User: The target is the addiction module toxin RelE from Rhodospirillales.

Target sequence: MQVVATRRYDRQARKLLTAEERARAELEIAAAPEAWPVIPGTGGARKARAGRGGRGKSGGARIIYFAMTARGLLILLYAYAKGKKENLSDAEKKELREIVKAIQAQG

Starting nanobody sequence: EVQLVESGGGLVQAGESLRLSCAASGSTSGIDLRGWYRQPPGKQREGVAAISSGGTAYYAESVKGRFAISKANAKNTVYLQMNSLRPEDTAVYYCKVFRRFEFYWGQGTQVTVSS

Predicted starting complex, target first:
Amino acid sequence: MQVVATRRYDRQARKLLTAEERARAELEIAAAPEAWPVIPGTGGARKARAGRGGRGKSGGARIIYFAMTARGLLILLYAYAKGKKENLSDAEKKELREIVKAIQAQG
Amino acid sequence: EVQLVESGGGLVQAGESLRLSCAASGSTSGIDLRGWYRQPPGKQREGVAAISSGGTAYYAESVKGRFAISKANAKNTVYLQMNSLRPEDTAVYYCKVFRRFEFYWGQGTQVTVSS
């Protein structure tokens, strides 16, 4: 799996996770990219859970990603703290659907 | 659109080093990721290395510890330092860019490693 970290993900993950936590989370997602369920309405984006050591339970992280396993691509789209957001809004889901469609349209 | 020009390829002996460069031009704002693919003779393209906008580097296992990716933002250039080259590193090396959810590729540069 080739990891493609978007600028938005890169910025968010740097603020949220240590370098070690980020590397572990990304490796775990890449090893089992279909382990987390697809977010309904996004055309295939998924939400993974990532640990944040020393931050307590409420300090857990969420990583939004899209995997193209047939092409060996893992695209990391967003990262945010568990307590900050429970569910994506309809507008956010629509944004993700457009992003996923744009990536898939590439041959 | 983004145009990519690779340089630095050539013929070297096993154990030697090469440095590839890739200069980006055109619509270069908002680049998410820069990196390198390679296509060995008779095989499909494979990822080699990539670097995020914030400097996080990713490597294929086969090159980890031997290759190093870096970038010069002011020059819109990404580099691949290839040390301890082996015959199996022989390939056409392509620069890649991911920008606004689109991939762009260069024309490629030949790297040949003789034993």
């Amino acid at each position: 799996m080739q990891v493609v970290a978007t600028r938005r993900y890169d910025r968010q993950a740097r603020k949220l996770l240590t370098a070690e936590e980020r590397a572990r989370a990304e490796l775990e997602i890449a090893a089992a990219p279909e382990a987390w369920p697809v977010i309904p309405g996004t055309g295939g984006a998924r939400k993974a859970r990532a640990g944040r050591g020393g931050r307590g339970k409420s300090g857990g992280a969420r990583i939004i990603y899209f995997a193209m396993t047939a092409r060996g691509l893992l695209i990391l789209l967003y990262a945010y703290a568990k307590g900050k957001k429970e569910n994506l809004s309809d507008a956010e889901k629509k944004e993700l659907r457009e992003i996923v469609k744009a990536i898939q349209a590439q041959g | 659109e983004v145009q990519l020009v690779e340089s630095g390829g050539g013929l070297v002996q096993a154990g030697e080093s090469l440095r590839l460069s890739c200069a980006a031009s055109g619509s270069t704002s908002g680049i998410d990721l820069r990196g390198w693919y390679r296509q060995p003779p008779g095989k499909q393209r494979e990822g080699v290395a990539a670097i995020s906008s914030g400097g996080t580097a990713y490597y294929a296992e086969s090159v980890k510890g031997r290759f190093a990716i870096s970038k010069a933002n002011a020059k819109n250039t990404v580099y691949l330092q290839m040390n301890s080259l082996r015959p199996e590193d022989t390939a056409v090396y392509y620069c890649k860019v991911f920008r606004r959810f689109e991939f762009y590729w260069g024309q490629g540069t030949q790297v040949t490693v003789s034993s």

Every structure and outcome here is predicted, and none is measured.

Relative to the starting nanobody, is the D32A/Y58M mutant a tighter or a looser binder?

Model: Much looser, by prediction. Binder Asp32 in CDR1 rests against target Thr6 and Arg7 and hydrogen-bonds to the Arg7 backbone. Binder Tyr58 in CDR2 covers target Val3 and Ala5 and hydrogen-bonds to Arg22 and Glu26. Neither new side chain can reproduce those bonds, which may be why the mutant has no reliable placement.

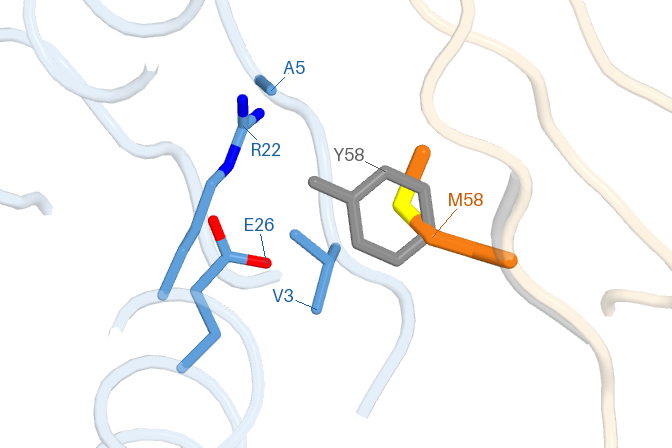
Y58M is overlaid on the earlier pose near target Val3, Ala5, Arg22 and Glu26, with the old side chain gray, the new one orange and target residues blue. Dashes in these pictures mark polar contacts in a single prediction; some don't hold up in repeat predictions, and the text doesn't count them.

User: Determine whether binding rises after T56Y and F101Y.

Model: Yes, predicted binding rises sharply, and this mutant becomes the running best. Binder Tyr56 in CDR2 still meets target Arg22, Tyr101 in CDR3 still lies on target Ile99 and Ile103, and binder Ser52 gains packing against target Asp10. An aromatic ring may offer arginine a broader surface than threonine does, but the contacts change little, and neither mutation can be credited alone.

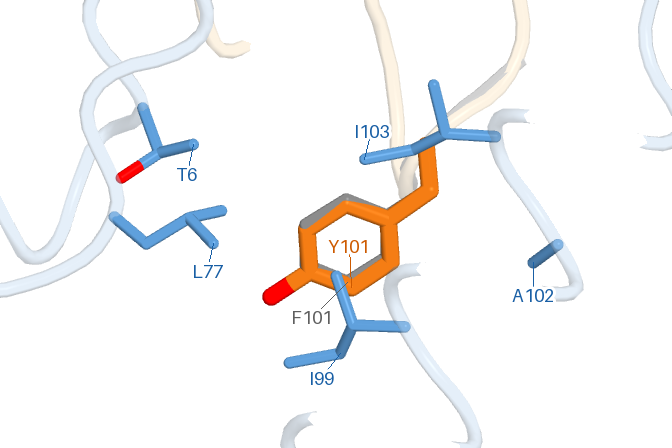
F101Y is shown with target Thr6, Leu77, Ile99, Ala102 and Ile103.

User: Do F98L and E102I leave the target bound more firmly than the running best does?

Model: No, far less firmly in the model. In CDR3, binder Phe98 sits against target Val4 and Ile75, whereas leucine only grazes Val4. Binder Ile102 keeps the glutamate's contact with target Gln106, but binder Phe103 loses target Leu73. The smaller leucine probably leaves this hydrophobic strand surface poorly covered.

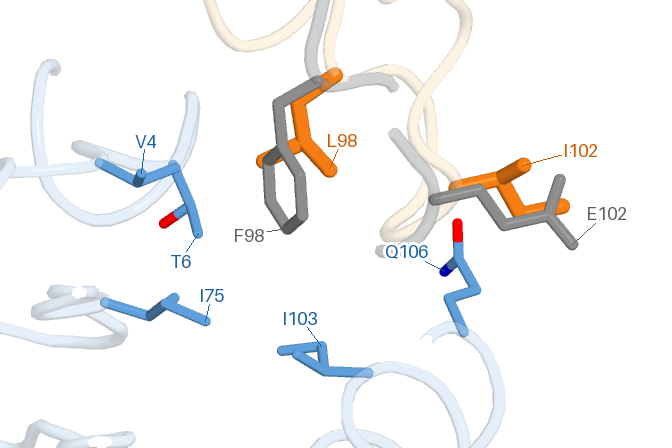
F98L and E102I are shown with target Val4, Ile75 and Gln106.

User: Sort D32T with F103I into one of three bins: stronger binder, weaker binder, or no change.

Model: A much weaker predicted binder, with no dependable pose. The mutations replace binder Asp32, which bonds to the target Arg7 backbone, and CDR3's Phe103, which covers target Val4 and Leu73. The branched replacements may lack the shape for either job.

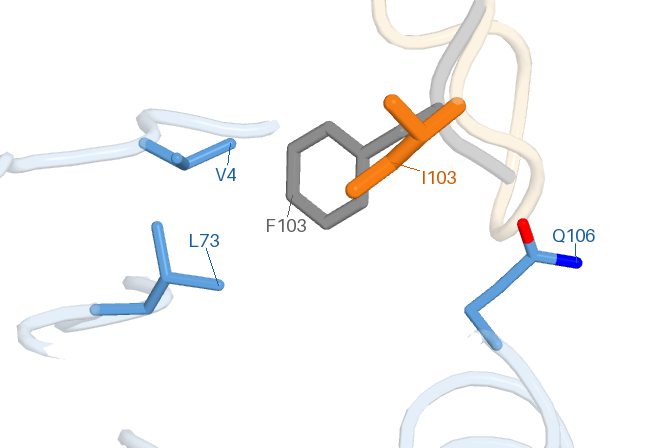
F103I is overlaid on the earlier pose beside target Val4, Leu73 and Gln106.

User: Relative to the running best, is Y58R/K96P tighter or looser?

Model: It is predicted to be far looser, and its placement is uncertain. Binder Tyr58 bonds to both target Arg22 and Glu26; arginine might suit the glutamate but repel its positive neighbor. Binder Lys96 in CDR3 has no consistent target contact in the running best, though proline could distort the base of the loop.

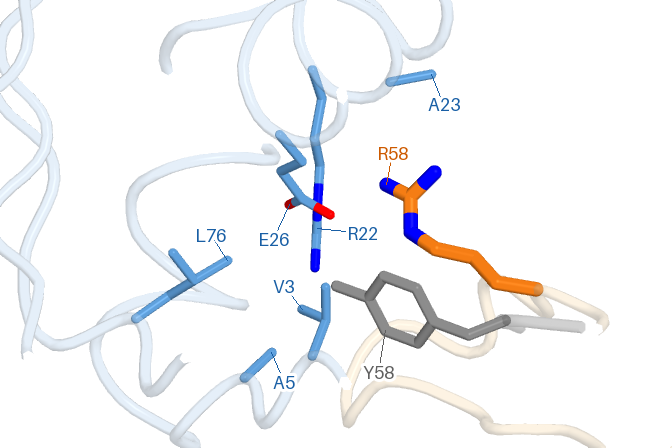
Y58R is overlaid on the earlier pose near target Val3, Arg22 and Glu26.

User: Does binding rise after I31E and Y58K?

Model: No, computed binding falls steeply, and no convincing complex emerges. Binder Ile31 in CDR1 only brushes target Arg7, while lysine at binder position 58 gives up the ring and hydroxyl that engage target Val3, Arg22 and Glu26. Any attraction between the new glutamate and target Arg7 is apparently insufficient.

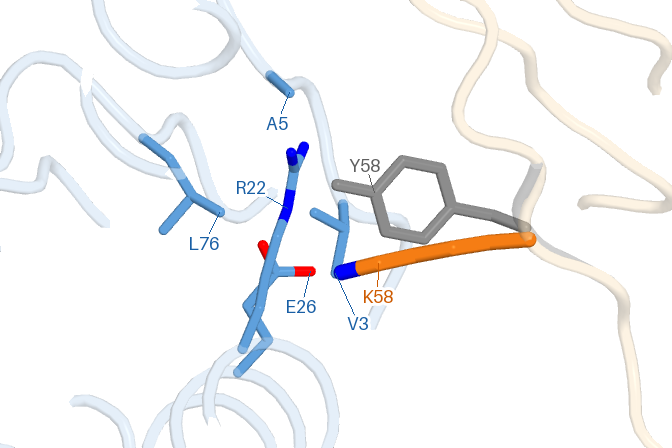
Y58K is overlaid on the earlier pose near target Val3, Arg22 and Glu26.

User: I'm curious whether L33I and Y101E leave the target bound more firmly.

Model: No, much less firmly by prediction, without a settled pose. Binder Leu33 in CDR1 touches target Val4, and binder Tyr101 lies on target Ile99 and Ile103. Glutamate is likely a poor match for that nonpolar helix face, and isoleucine's different branching may add to the cost.

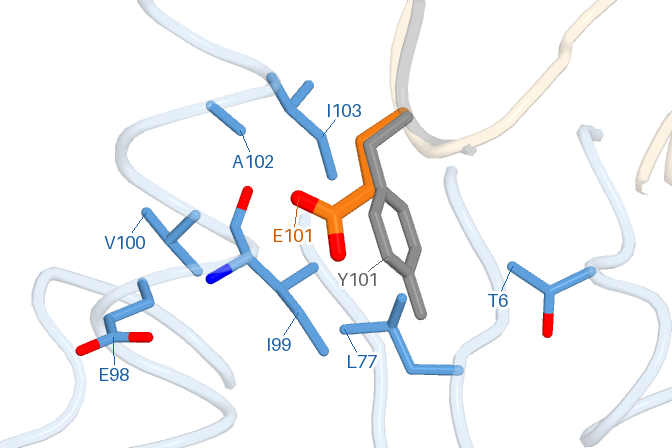
Y101E is overlaid on the earlier pose near target Glu98, Ile99 and Ile103.

User: Which bin fits S52L with F98V: stronger, weaker, or no change?

Model: Weaker, by a wide predicted margin, with no trustworthy placement. Leucine cannot make the hydrogen bond from CDR2's Ser52 to target Asp10. Valine is probably too short to span target Val4 and Ile75 as binder Phe98 does.

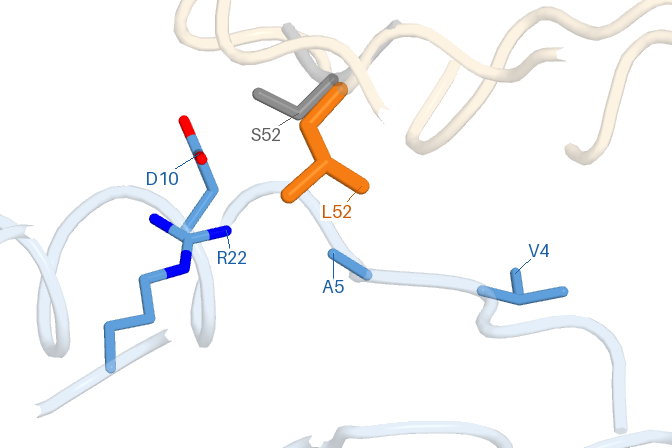
S52L is overlaid on the earlier pose near target Ala5, Asp10 and Arg22.

User: Is G30L/S52Y a tighter or a looser binder than the running best?

Model: Far looser in the prediction, which leaves the new contacts uncertain. Binder Gly30 in CDR1 only skims target Arg7, while binder Ser52 fits closely against target Asp10. Tyrosine keeps a hydroxyl but holds it much farther out, so it may crowd the site.

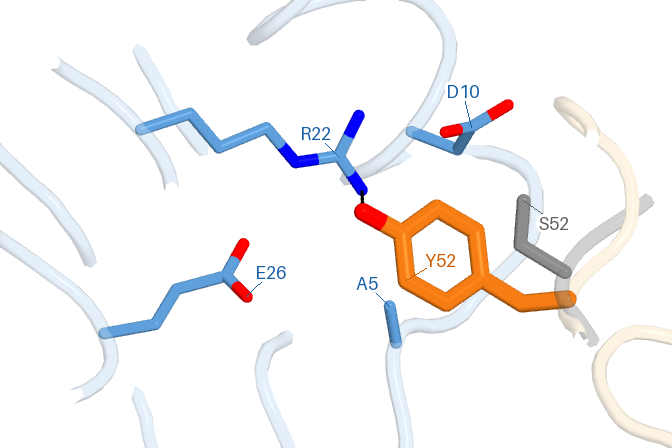
S52Y is shown with target Ala5, Asp10, Arg22 and Glu26.

User: Determine whether binding rises after S53M and F98Y.

Model: No, it is expected to fall greatly, and the pose is unresolved. Binder Ser53 in CDR2 lightly touches target Arg7 and Asp10, a polar setting for methionine. Tyrosine at binder position 98 may push a hydroxyl into the nonpolar contact with target Val4 and Ile75. Either change could be responsible.

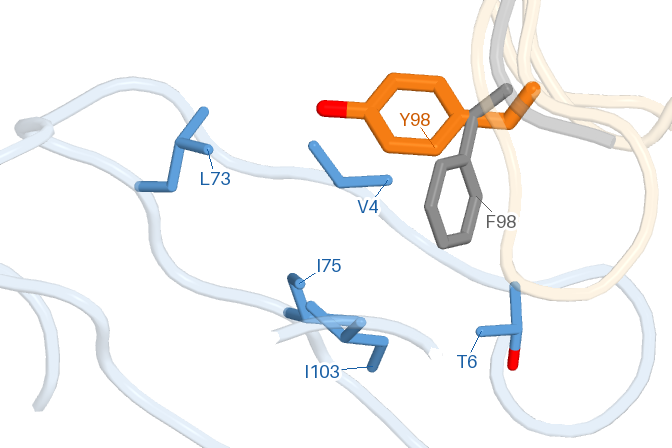
F98Y is overlaid on the earlier pose near target Val4, Leu73 and Ile75.

User: Do D32T and Y101R leave the target held more firmly?

Model: No, far less firmly in the model, with no reliable arrangement. Threonine may disturb the bond from binder Asp32 to the target Arg7 backbone. Replacing binder Tyr101 with arginine brings charge to target Ile99 and Ile103. That patch plausibly disfavors either sign, though both charged replacements come with a second mutation.

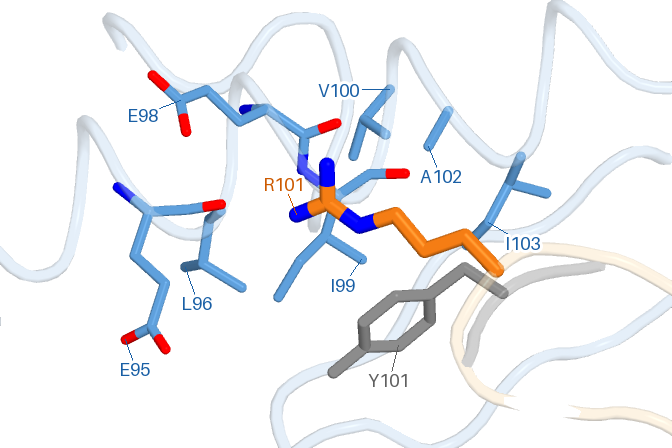
Y101R is overlaid on the earlier pose near target Glu98, Ile99 and Ile103.

User: Sort G30N with E102K as stronger, weaker, or no change.

Model: A stronger predicted binder, and the new running best, with T56Y and F101Y retained. Where glycine hardly reaches target Arg7, binder Asn30 lies against it and forms a hydrogen bond. Binder Lys102 loses the glutamate's contact with target Gln106 and finds no lasting partner, and the binder's framework Tyr37 lets go of target Gln2. The new bond may outweigh these losses, but the two mutations' effects cannot be separated.

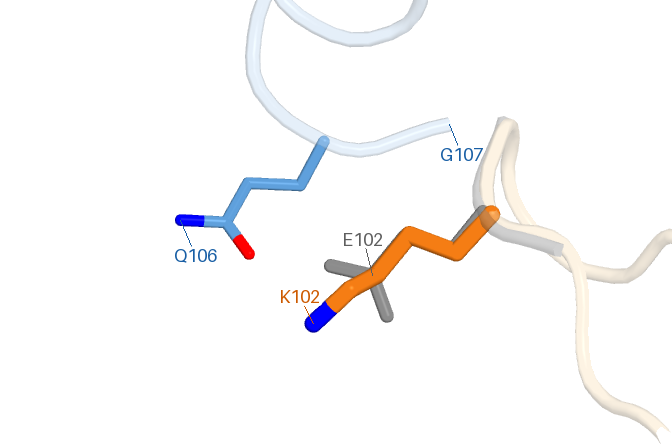
E102K is shown with target Gln106 and Gly107.

User: Relative to the running best, is Y58F/F98I tighter or looser?

Model: Much looser, by prediction, with no credible pose. Phenylalanine keeps the ring of binder Tyr58 but lacks the hydroxyl for bonding to target Arg22 and Glu26. Isoleucine removes the ring that binder Phe98 sets against target Val4 and Ile75, so the hydroxyl's own worth remains unclear.

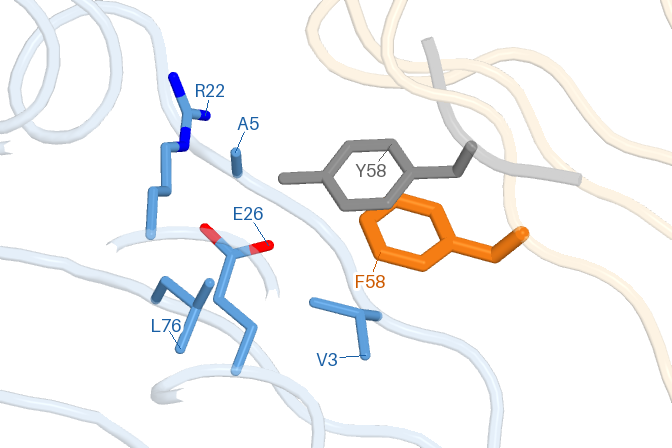
Y58F is shown with target Val3, Ala5, Arg22 and Glu26.

User: Does binding rise after Y56K and Y101F?

Model: No, modelled binding falls. Binder Tyr56 leans on target Ala19 and Arg22; lysine keeps only Arg22 and puts a like charge beside it. Binder Phe101 retains target Ile99 and Ile103, while binder Asp32 and Tyr58 lose packing against target Arg7 and Ala5, respectively. Repulsion is a plausible cause, though reverting position 101 may contribute.

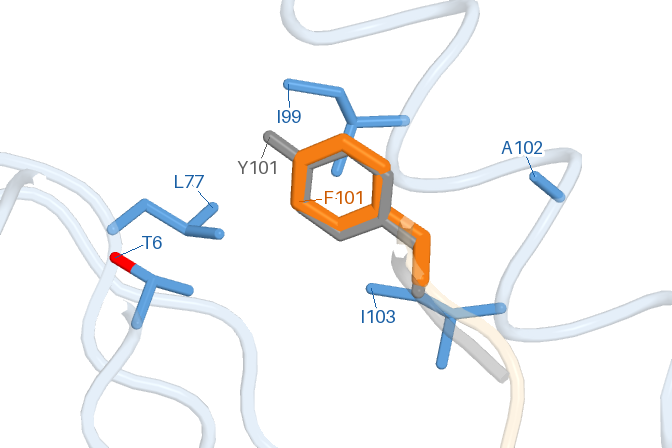
Y101F is shown with target Thr6, Leu77, Ile99 and Ile103.

User: I'm curious whether N30S and D32N leave the target bound more firmly.

Model: No, much less firmly in the prediction, and the new contacts cannot be trusted. Binder Asn30 and Asp32 both hydrogen-bond to target Arg7. Serine shortens one side chain and asparagine neutralizes the other, which may undo the fit around that positive residue.

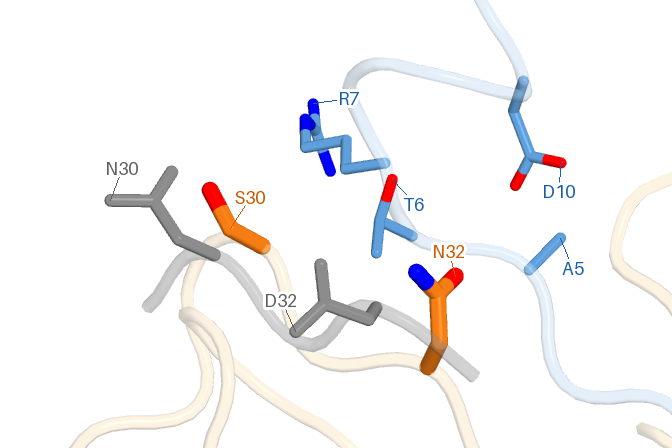
N30S and D32N are shown with target Thr6, Arg7 and Asp10.

User: Which bin fits S53N with Y56H: stronger, weaker, or no change?

Model: A weaker binder, as computed. Binder Asn53 stays against target Arg7 but loses the hydrogen bond that Ser53 now makes to target Asp10. Binder His56 keeps target Arg22 but, unlike tyrosine, misses Ala19. Both losses could matter.

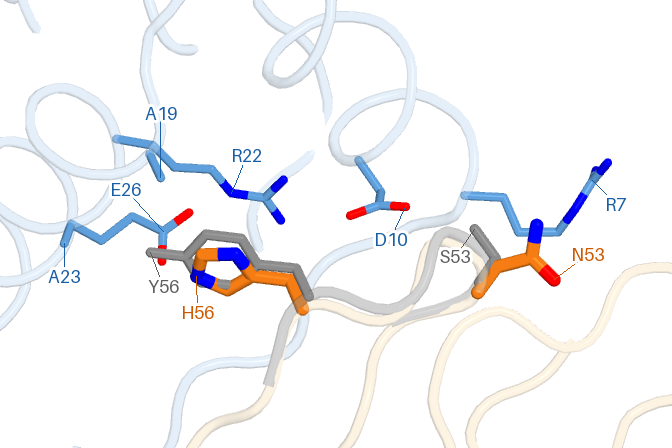
S53N and Y56H are shown with target Arg7, Asp10, Ala19 and Arg22.

User: Is Y56H/F103I tighter or looser than the running best?

Model: Far looser, the model predicts. Binder His56 again misses target Ala19. Binder Ile103 gives up the phenylalanine's contacts with target Val4 and Leu73, gaining a backbone hydrogen bond to target Gln106, and binder Tyr37 regains its bond to target Gln2. The drop exceeds that of the other Y56H mutant, suggesting that these bonds poorly replace the lost hydrophobic packing.

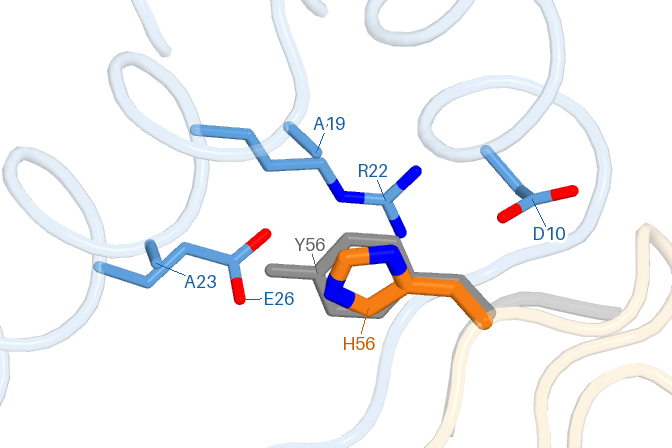
Y56H is shown with target Ala19, Arg22 and Glu26.

User: Which design is best overall, and what does this target want from a binder?

Model: The best carries G30N, T56Y, F101Y and E102K, and is predicted to bind far better than the start.

Its sequence: EVQLVESGGGLVQAGESLRLSCAASGSTSNIDLRGWYRQPPGKQREGVAAISSGGYAYYAESVKGRFAISKANAKNTVYLQMNSLRPEDTAVYYCKVFRRYKFYWGQGTQVTVSS

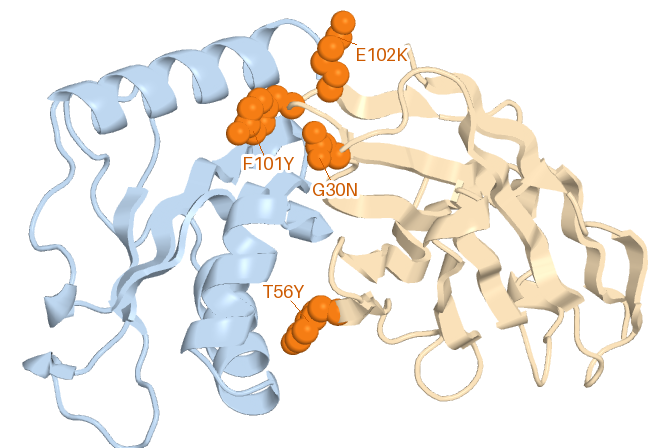
The whole final complex shows the target in pale blue, the binder in pale orange and the side chains that differ from the start as orange spheres.

Because the mutations come in pairs, preferences at single positions are inferences. The predictions favor aromatic cover for the target's hydrophobic surface: binder Phe98 and Phe103, alongside Leu33, over target Val4, Leu73 and Ile75, and binder Tyr101 on target Ile99 and Ile103. They also favor binder Tyr56 and Tyr58 along the target helix bearing Ala19, Arg22 and Glu26.

Around the target's Arg7 and Asp10, they favor compact hydrogen-bonding partners: binder Asn30 and Asp32 for the arginine, and binder Ser52, Ser53 and the Gly54 backbone for the aspartate. Binder position 102 appears not to need a target contact.

On the binder, the predictions argue against smaller aliphatic residues at 98 or 103, an added hydroxyl at 98, charge at 101, lysine or histidine at 56, larger side chains at 52 or 53, and replacing Asp32 or Tyr58.